# Editing a minibinder against the lipoprotein TssJ

Let's begin with an arginine. It sat in a loop of our target, the type VI secretion system lipoprotein TssJ from Alphaproteobacteria, with its long, positively charged side chain available to a binder. Nearby lay a second arginine and a short helical stretch bearing a leucine, an alanine and a glutamine, flanked by aspartates. Facing this site was an 84-residue minibinder that made its contacts through two helices.

Here is the target: MTTILPILTRRATLAGLGTLALTAACGGPTGPGSVNLAMSASAGVNPGPDGSDRPLTLHILQLRGTAGFDAADPLALQDPATALGADLVKAETVTLAPGSSAEKALVLDPATTAVAVVAGYRNPAGKTTRAKAAVSPTGTASFTVTAGPGGVTMTPA

And here is the starting binder: SMEEQYRRFQQEERRYMRRFRRYLLEYMRMKREAKEGKDKDAKEKVKEAKRRFRKEYERFMDFLDDFQEFQLQFQQFQQQQQQQ

Folding the sequences together gives this model.
């Protein structure tokens, strides 16, 4: 099924139409944008009170605007829907074991102008708990999200 | 049973989340009112509401420490059930 899904035997016929679609797309993107996140957590990423290393939950946010996100209290962002209200378009979570990595593909909402990450550290004091990147709701982008004991970063891939 | 205990932890987690959210909403309300007023008491109310929601967050985190310990026990229990 997977090799056929597509759509396979019709692809040669659609190749001509695909060529026309490529030329028609000179005026801009034809669908919703996307973001790929490559996320990793170091060993020792989220020590608890007893020193044990714990999984880290990342909130993956699509934002309409960033002013509220930037101004929010770090602990308030652990409830992004309440803290951000209308600025929050969509929220998802990913939990990373220490030393692990994961990928996630986001389909961007038309209202989305930024993608952000908020880390749920057990002891957040002195850590960078949030990161963001501007995106186009119809564009394609990839970011590396790196979580360590001192915080999270989000950089272009 | 272990399953019933797990459900009780899940219920308590939701109660902590709702309580934290209630304190957070109060803090945000105090901030809005302070921004609209010139009253020095408004600034003190914001400071107090902030302390309260942050204290409730710490209580929630302490509960999650206990829940995490139980989750490890529950995982072992499930593995033993799979071996039967």
């Amino acid at each position: 099924m997977t090799t056929i899904l597509p759509i396979l035997t019709r692809r040669a016929t659609l190749a001509g139409l695909g060529t026309l679609a490529l030329t028609a797309a000179c005026g801009g993107p034809t669908g919703p944008g996307s973001v790929n996140l490559a996320m990793s957590a170091s060993a020792g990423v989220n020590p608890g009170p007893d020193g044990s290393d714990r999984p880290l939950t990342l909130h993956i946010l699509q934002l309409r605007g960033t002013a509220g996100f930037d101004a929010a209290d770090p602990l308030a962002l652990q409830d992004p829907a309440t803290a951000l209200g209308a600025d929050l378009v969509k929220a998802e979570t990913v939990t990373l074991a220490p030393g692990s990595s994961a990928e996630k593909a986001l389909v961007l909402d038309p209202a989305t102008t930024a993608v952000a990450v908020v880390a749920g550290y057990r002891n957040p004091a002195g850590k960078t708990t949030r990161a963001k990147a501007a995106v186009s709701p119809t564009g394609t982008a990839s970011f590396t999200v790196t979580a360590g004991p001192g915080g999270v970063t989000m950089t272009p891939a | 049973s272990m399953e019933e205990q797990y459900r009780r932890f899940q219920q308590e987690e939701r109660r902590y989340m709702r309580r934290f959210r209630r304190y957070l909403l109060e803090y945000m309300r105090m901030k809005r009112e302070a921004k609209e007023g010139k009253d020095k008491d408004a600034k003190e109310k914001v400071k107090e509401a902030k302390r309260r929601f942050r204290k409730e967050y710490e209580r929630f985190m302490d509960f999650l420490d206990d829940f995490q310990e139980f989750q490890l026990q529950f995982q072992q229990f499930q593995q033993q059930q799979q071996q039967q």

Every structure was computed, and every verdict on binding came from a predicted assessment of the interface, so nothing here was measured. A script chose the edits, and each candidate was compared with the parent sequence, meaning the best design up to that point.

## Leu24 to Ile

We start in the binder's first helix, where Leu24 rested against the target's Ala76 and Thr82. This candidate changed it to its isomer, Ile. So here's the deal with that variant: it was predicted to bind much worse, and the parent sequence stayed.

Isoleucine kept those partners and reached the target's Asp79, while other contacts rearranged and the binder's Arg54 lost its salt bridge to the target's Asp73. Isoleucine branches right beside the backbone, which may have made it an awkward fit between helices.

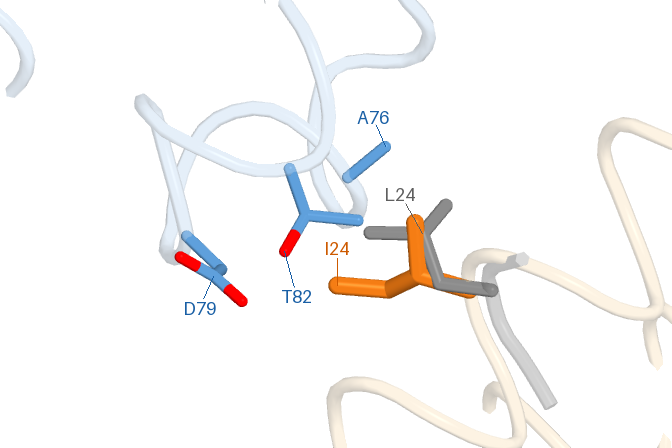
Leu24 to Ile beside Ala76, Asp79 and Thr82, with the old side chain in gray, the new one in orange and the target's residues in blue. Only one of the repeated predictions is pictured each time, with dashes for its possible hydrogen bonds; a bond that most other predictions lack is treated as absent in the text.

## Lys50 to Ser and Glu58 to Leu

Now to the second helix, where the binder's Lys50 formed a salt bridge with the target's Asp73, and its Glu58 another with that loop arginine, Arg122. They became Ser and Leu. Here's the takeaway: predicted binding deteriorated sharply, and the pair was dropped.

Ser50 had no stable partner, and Leu58 only grazed Arg122. Losing both charge pairs at once was a plausible cause, though we cannot assign the cost to either edit.

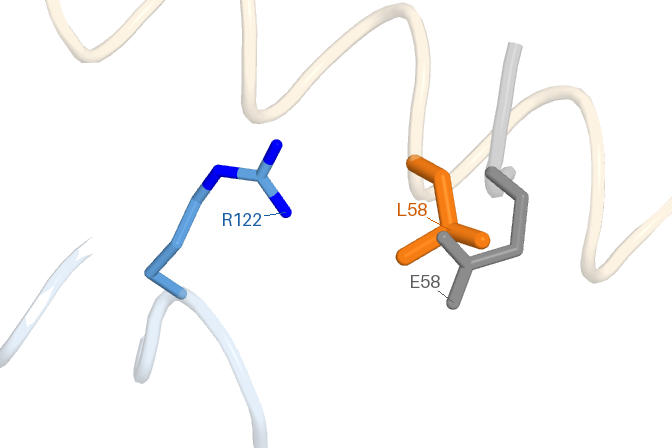
Glu58 to Leu, shown with the target's Arg122.

## Leu24 to Phe

Back at the binder's Leu24, against the target's Ala76 and Thr82, this candidate tried Phe. Adding that edit was expected to make binding far weaker, so leucine remained.

The model could not place this binder with confidence, leaving no reliable contacts to read. A rigid aromatic ring was probably too bulky for the space.

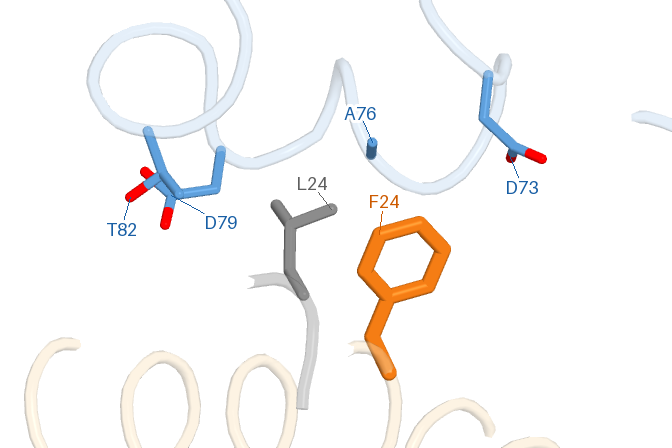
Leu24 to Phe among the target's Asp73, Ala76, Asp79 and Thr82.

## Arg54 to Ile and Met61 to Arg

The binder's Arg54 paired with the target's Asp73 and leaned on Leu75, while its Met61 lay against the target's Arg122. Changing Arg54 to Ile and Met61 to Arg rendered the modelled binder much less sticky toward the target, and neither edit was kept.

Ile54 scarcely reached Leu75, and the binder's Lys50 and Phe53 lost their hold on Asp73. Arg61 still touched Arg122, but now positive charge faced positive charge. Repulsion and lost packing could both have contributed.

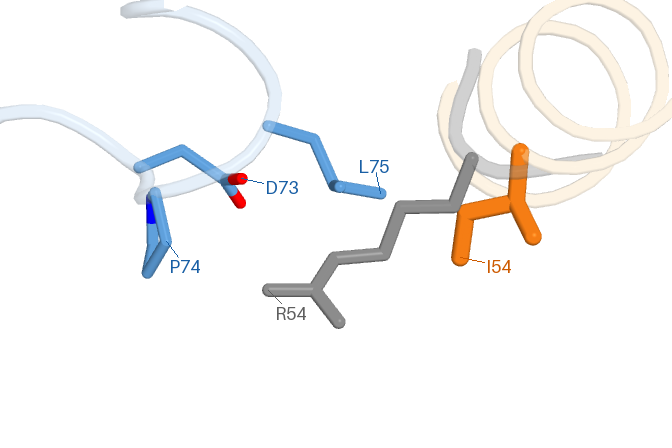
Arg54 to Ile near the target's Asp73, Pro74 and Leu75.

## Asp65 to Gln

Consider Asp65 to Gln. This aspartate, on the binder's second helix, touched the target's Pro49 and formed salt bridges with the target's Arg54 and Arg122. Relative to the parent sequence, predicted affinity was raised, and this candidate became the new parent.

Gln65 lay against the target's Arg54 and hydrogen-bonded to it, and the whole binder shifted. Its Met17 and Phe20 met the target's Asp79, and Phe20 also reached Gln78, while some contacts were lost, including the bridge from Lys50 to Asp73. Why would giving up salt bridges help? Perhaps the longer, neutral side chain allowed a better overall seating.

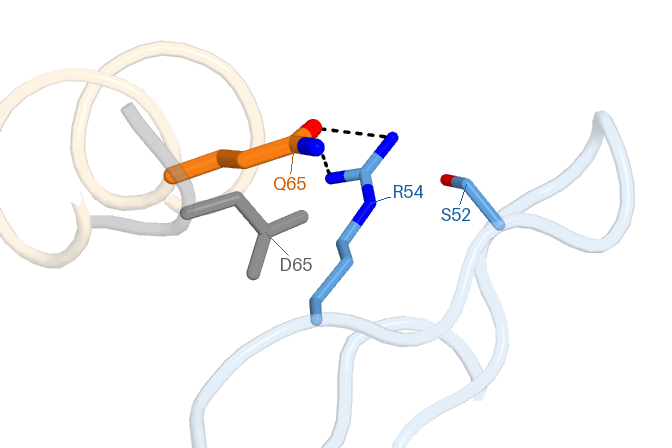
Asp65 to Gln near the target's Ser52 and Arg54, with the old binder laid onto the new pose.

## Phe20 to His and Phe53 to Lys

In this pose, the binder's Phe20 covered the target's Gln78 and Asp79, and its Phe53 covered Leu75 and Ala76. With Phe20 edited to His and Phe53 to Lys, the binder was predicted to bind far less strongly, and the parent sequence stood.

No trustworthy pose emerged. Both edits replaced hydrophobic rings with more polar groups, which probably undermined packing on the target's helical stretch, but their effects could not be separated.

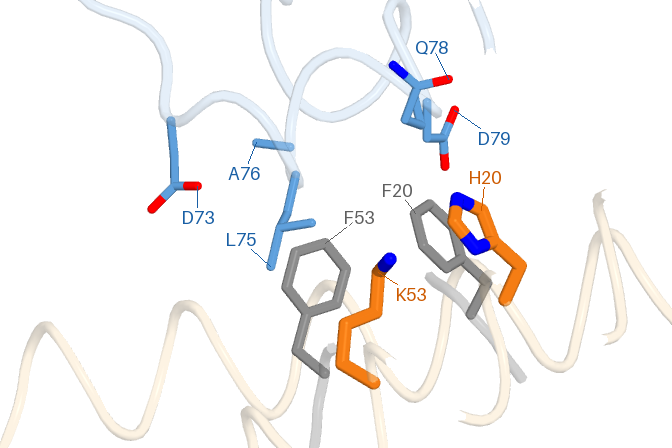
Phe20 to His and Phe53 to Lys, with the target's Asp73, Leu75, Ala76, Gln78 and Asp79.

## Phe20 to Leu

This candidate changed only the binder's Phe20, the ring over the target's Gln78 and Asp79, to Leu. The deal with this variant was that it bound much worse in the prediction, and it was set aside.

Again the binder's placement was uncertain. Leucine is hydrophobic too, so greasiness alone apparently did not suffice. The broad, flat face of phenylalanine may have been what mattered.

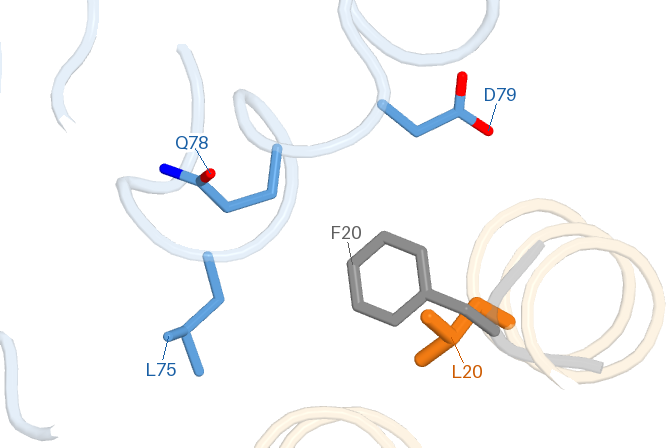
Phe20 to Leu beside the target's Leu75, Gln78 and Asp79.

## Lys50 to Gln and Gln76 to Asn

By now the binder's Lys50 only brushed the target's Asp73, and its Gln76, far along the second helix, had no lasting contact. The takeaway for Lys50 to Gln with Gln76 to Asn was that computed binding held about steady, so the parent sequence was retained.

Gln50 brushed Asp73 just as lightly, and Asn76 found no partner. With its salt bridge already gone, position 50 presumably had little left to lose.

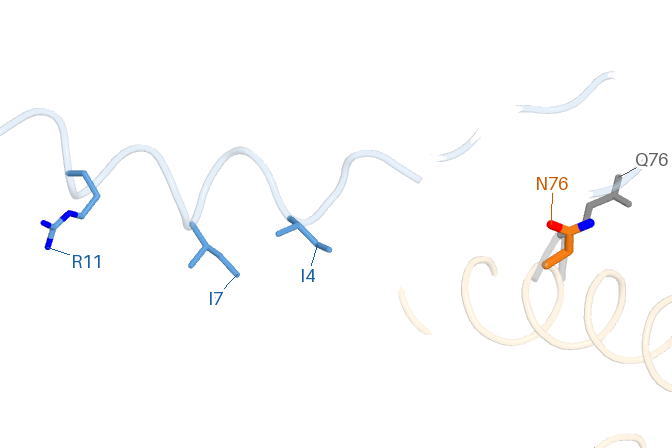
Gln76 to Asn, drawn with the target's Ile4, Ile7 and Arg11.

## Leu25 to Phe and Gln75 to Asn

The binder's Leu25, on the first helix, touched the target's Thr82, whereas its Gln75 made no consistent contact. Adding Leu25 to Phe and Gln75 to Asn was expected to make binding weaker, and the edits were not carried forward.

Phe25 still met Thr82 and Asn75 stayed free, but the binder's Tyr27 lost its hydrogen bond and packing with the target's Asp73. The larger ring may have nudged the helix, although neither edit was tested alone.

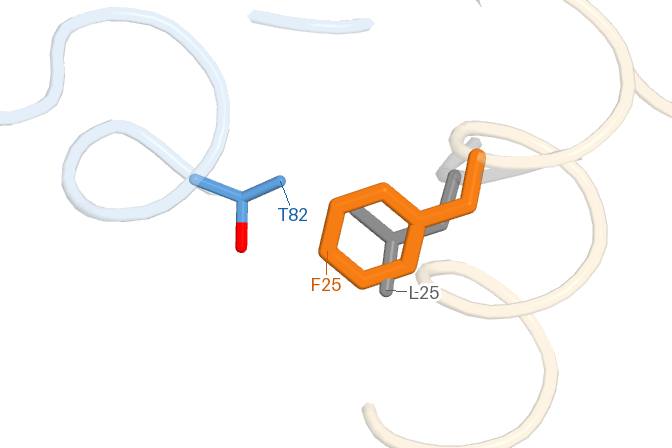
Leu25 to Phe against the target's Thr82.

## Arg21 to Tyr

One helical turn away, the binder's Arg21 formed a salt bridge with the target's Asp79 and a hydrogen bond with Thr82. Arg21 to Tyr left the binder far less sticky in the model, so arginine stayed.

The prediction did not settle on a convincing pose. Tyrosine can donate a hydrogen bond, but it lacks arginine's charge and flexible reach, which likely suited this acidic spot.

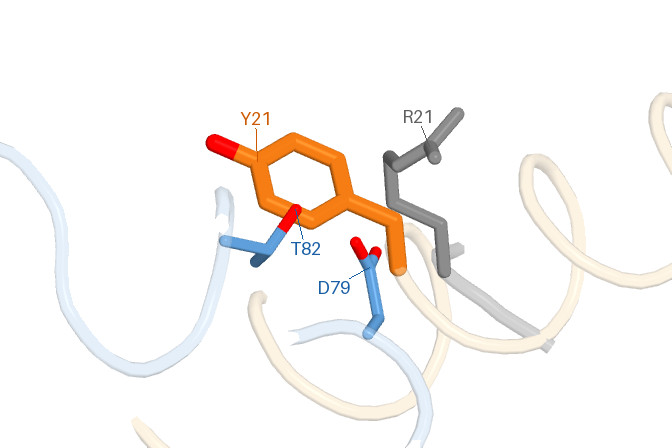
Arg21 to Tyr near the target's Asp79 and Thr82, with the variant laid onto the earlier design's pose.

## Asp39 to Thr

Now consider Asp39 to Thr, in a binder loop, where the aspartate had no regular contact with the target. Predicted affinity was neither appreciably raised nor lowered, and the parent sequence was unchanged.

Threonine made no steady contact either. This position was probably too far from the interface to matter.

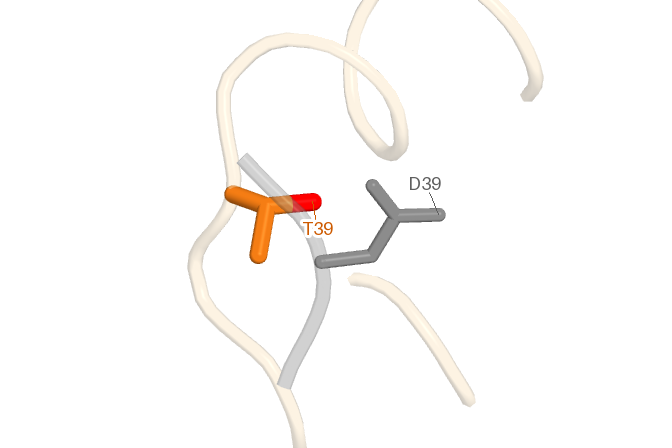
Asp39 to Thr, with no target residue close enough to be drawn.

## Arg54 to Glu and Gln68 to Lys

The binder's Arg54 now simply rested on the target's Leu75. Its Gln68 lay against the target's Pro55 and Thr95 and hydrogen-bonded to Thr57. With Arg54 edited to Glu and Gln68 to Lys, the binder was predicted to bind more strongly, and this became the parent sequence.

Glu54 kept the contact with Leu75, and Lys68 kept Pro55 and Thr95 without the hydrogen bond. The gains appeared elsewhere: the binder's Glu58 bridged to the target's Arg122, and its Gln65 hydrogen-bonded to the backbone of the target's Asn46 and Pro47. The pair may have helped the second helix settle, but neither edit could claim the credit alone.

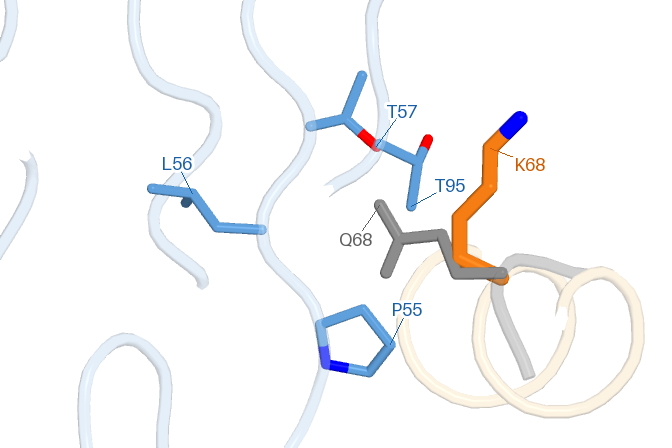
Gln68 to Lys beside the target's Pro55, Leu56, Thr57 and Thr95.

## Leu24 to Met

We return to the binder's Leu24, still against the target's Ala76 and Thr82, this time changed to Met. Here's the deal: the variant was predicted to bind about the same, and leucine was kept.

Methionine held those contacts and added the target's Asp79, while the binder's Tyr27 slipped off Asp73 and its Lys68 off Pro55. Like leucine, methionine is flexible and unbranched next to the backbone. That may explain why it fitted where isoleucine and phenylalanine had not, though they were tried in an earlier parent.

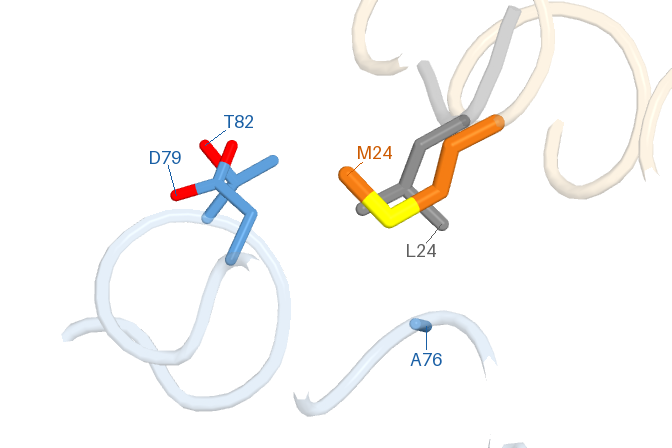
Leu24 to Met with the target's Ala76, Asp79 and Thr82.

## Glu69 to Lys

The binder's Glu69, on the second helix, formed a salt bridge with the target's Arg54 and touched Pro55. The takeaway for Glu69 to Lys was a steep deterioration in predicted binding, and the edit was discarded.

Lys69 had no stable contact, and the pose moved. The binder's Lys50 and Asp62 found salt bridges, but its Glu58 lost the one to the target's Arg122, and Met17 and Met61 lost packing. Reversing the charge beside an arginine likely dislodged this end of the helix.

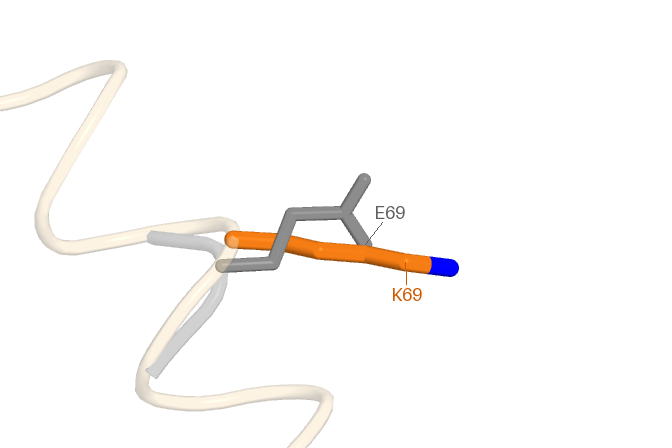
Glu69 to Lys, with the old binder laid onto the new pose and no target residue close enough to be drawn.

## Glu58 to Ile

The binder's Glu58 lay along the target's Arg122 and formed a salt bridge with it. Adding Glu58 to Ile was expected to make binding little different, so the parent sequence stayed.

Ile58 hardly touched Arg122, so the bridge seemed dispensable here, perhaps because the binder's Asp62 also paired with that arginine in the parent. The earlier Glu58 to Leu candidate had a different parent and also lacked Lys50, so its decline need not have come from position 58.

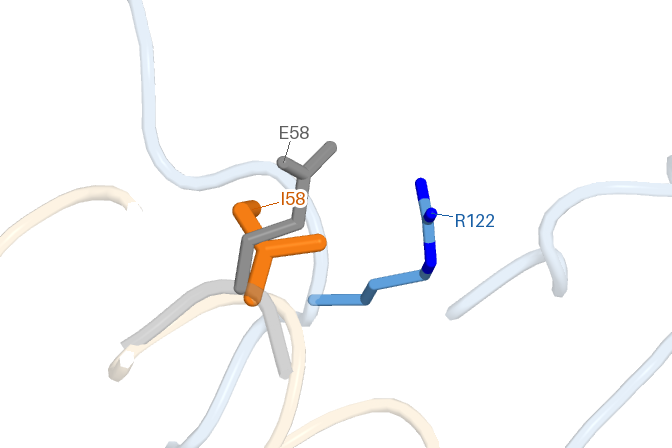
Glu58 to Ile next to the target's Arg122.

## What this target wants from a binder

The best design carried Arg54 to Glu, Asp65 to Gln and Gln68 to Lys. It was predicted to bind far better than the starting binder, with a confidently modelled interface.

Here is its sequence: SMEEQYRRFQQEERRYMRRFRRYLLEYMRMKREAKEGKDKDAKEKVKEAKRRFEKEYERFMDFLQDFKEFQLQFQQFQQQQQQQ

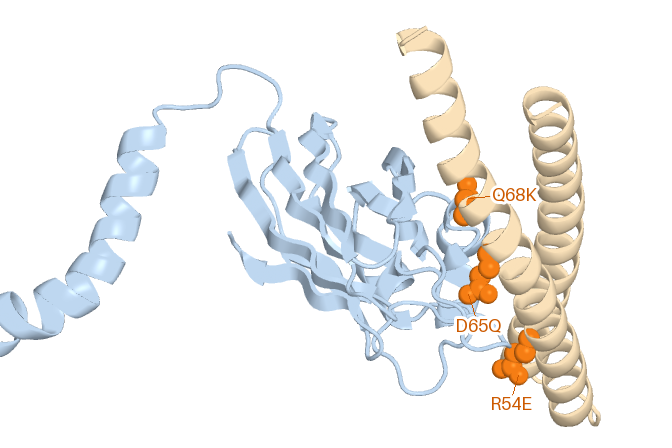
The whole final complex, with the target in pale blue, the binder in pale orange and the side chains that differ from the start as orange spheres.

On the binder's first helix, the predictions favored phenylalanine at 20 over the target's Gln78 and Asp79, arginine at 21 for Asp79 and Thr82, and leucine or methionine at 24 against Ala76 and Thr82. On the second, the favored design set Phe53, Tyr57 and Met61 across the target's Leu75, Ala76, Gln78 and Arg122, though none was tested alone.

Farther along, the predictions favored neutral glutamine at binder position 65 and an acid at 69 facing the target's Arg54. Glu54 and Lys68 were favored as a pair. Binder positions 39, 50, 58 and 76 tolerated the edits tried once the pose had shifted.

The models argued against isoleucine or phenylalanine at 24, against leucine at 20 or tyrosine at 21, and against positive charge at 69, and possibly 61, beside the target's arginines. Above all, they favored a well-seated pair of helices, even when that meant giving up a salt bridge.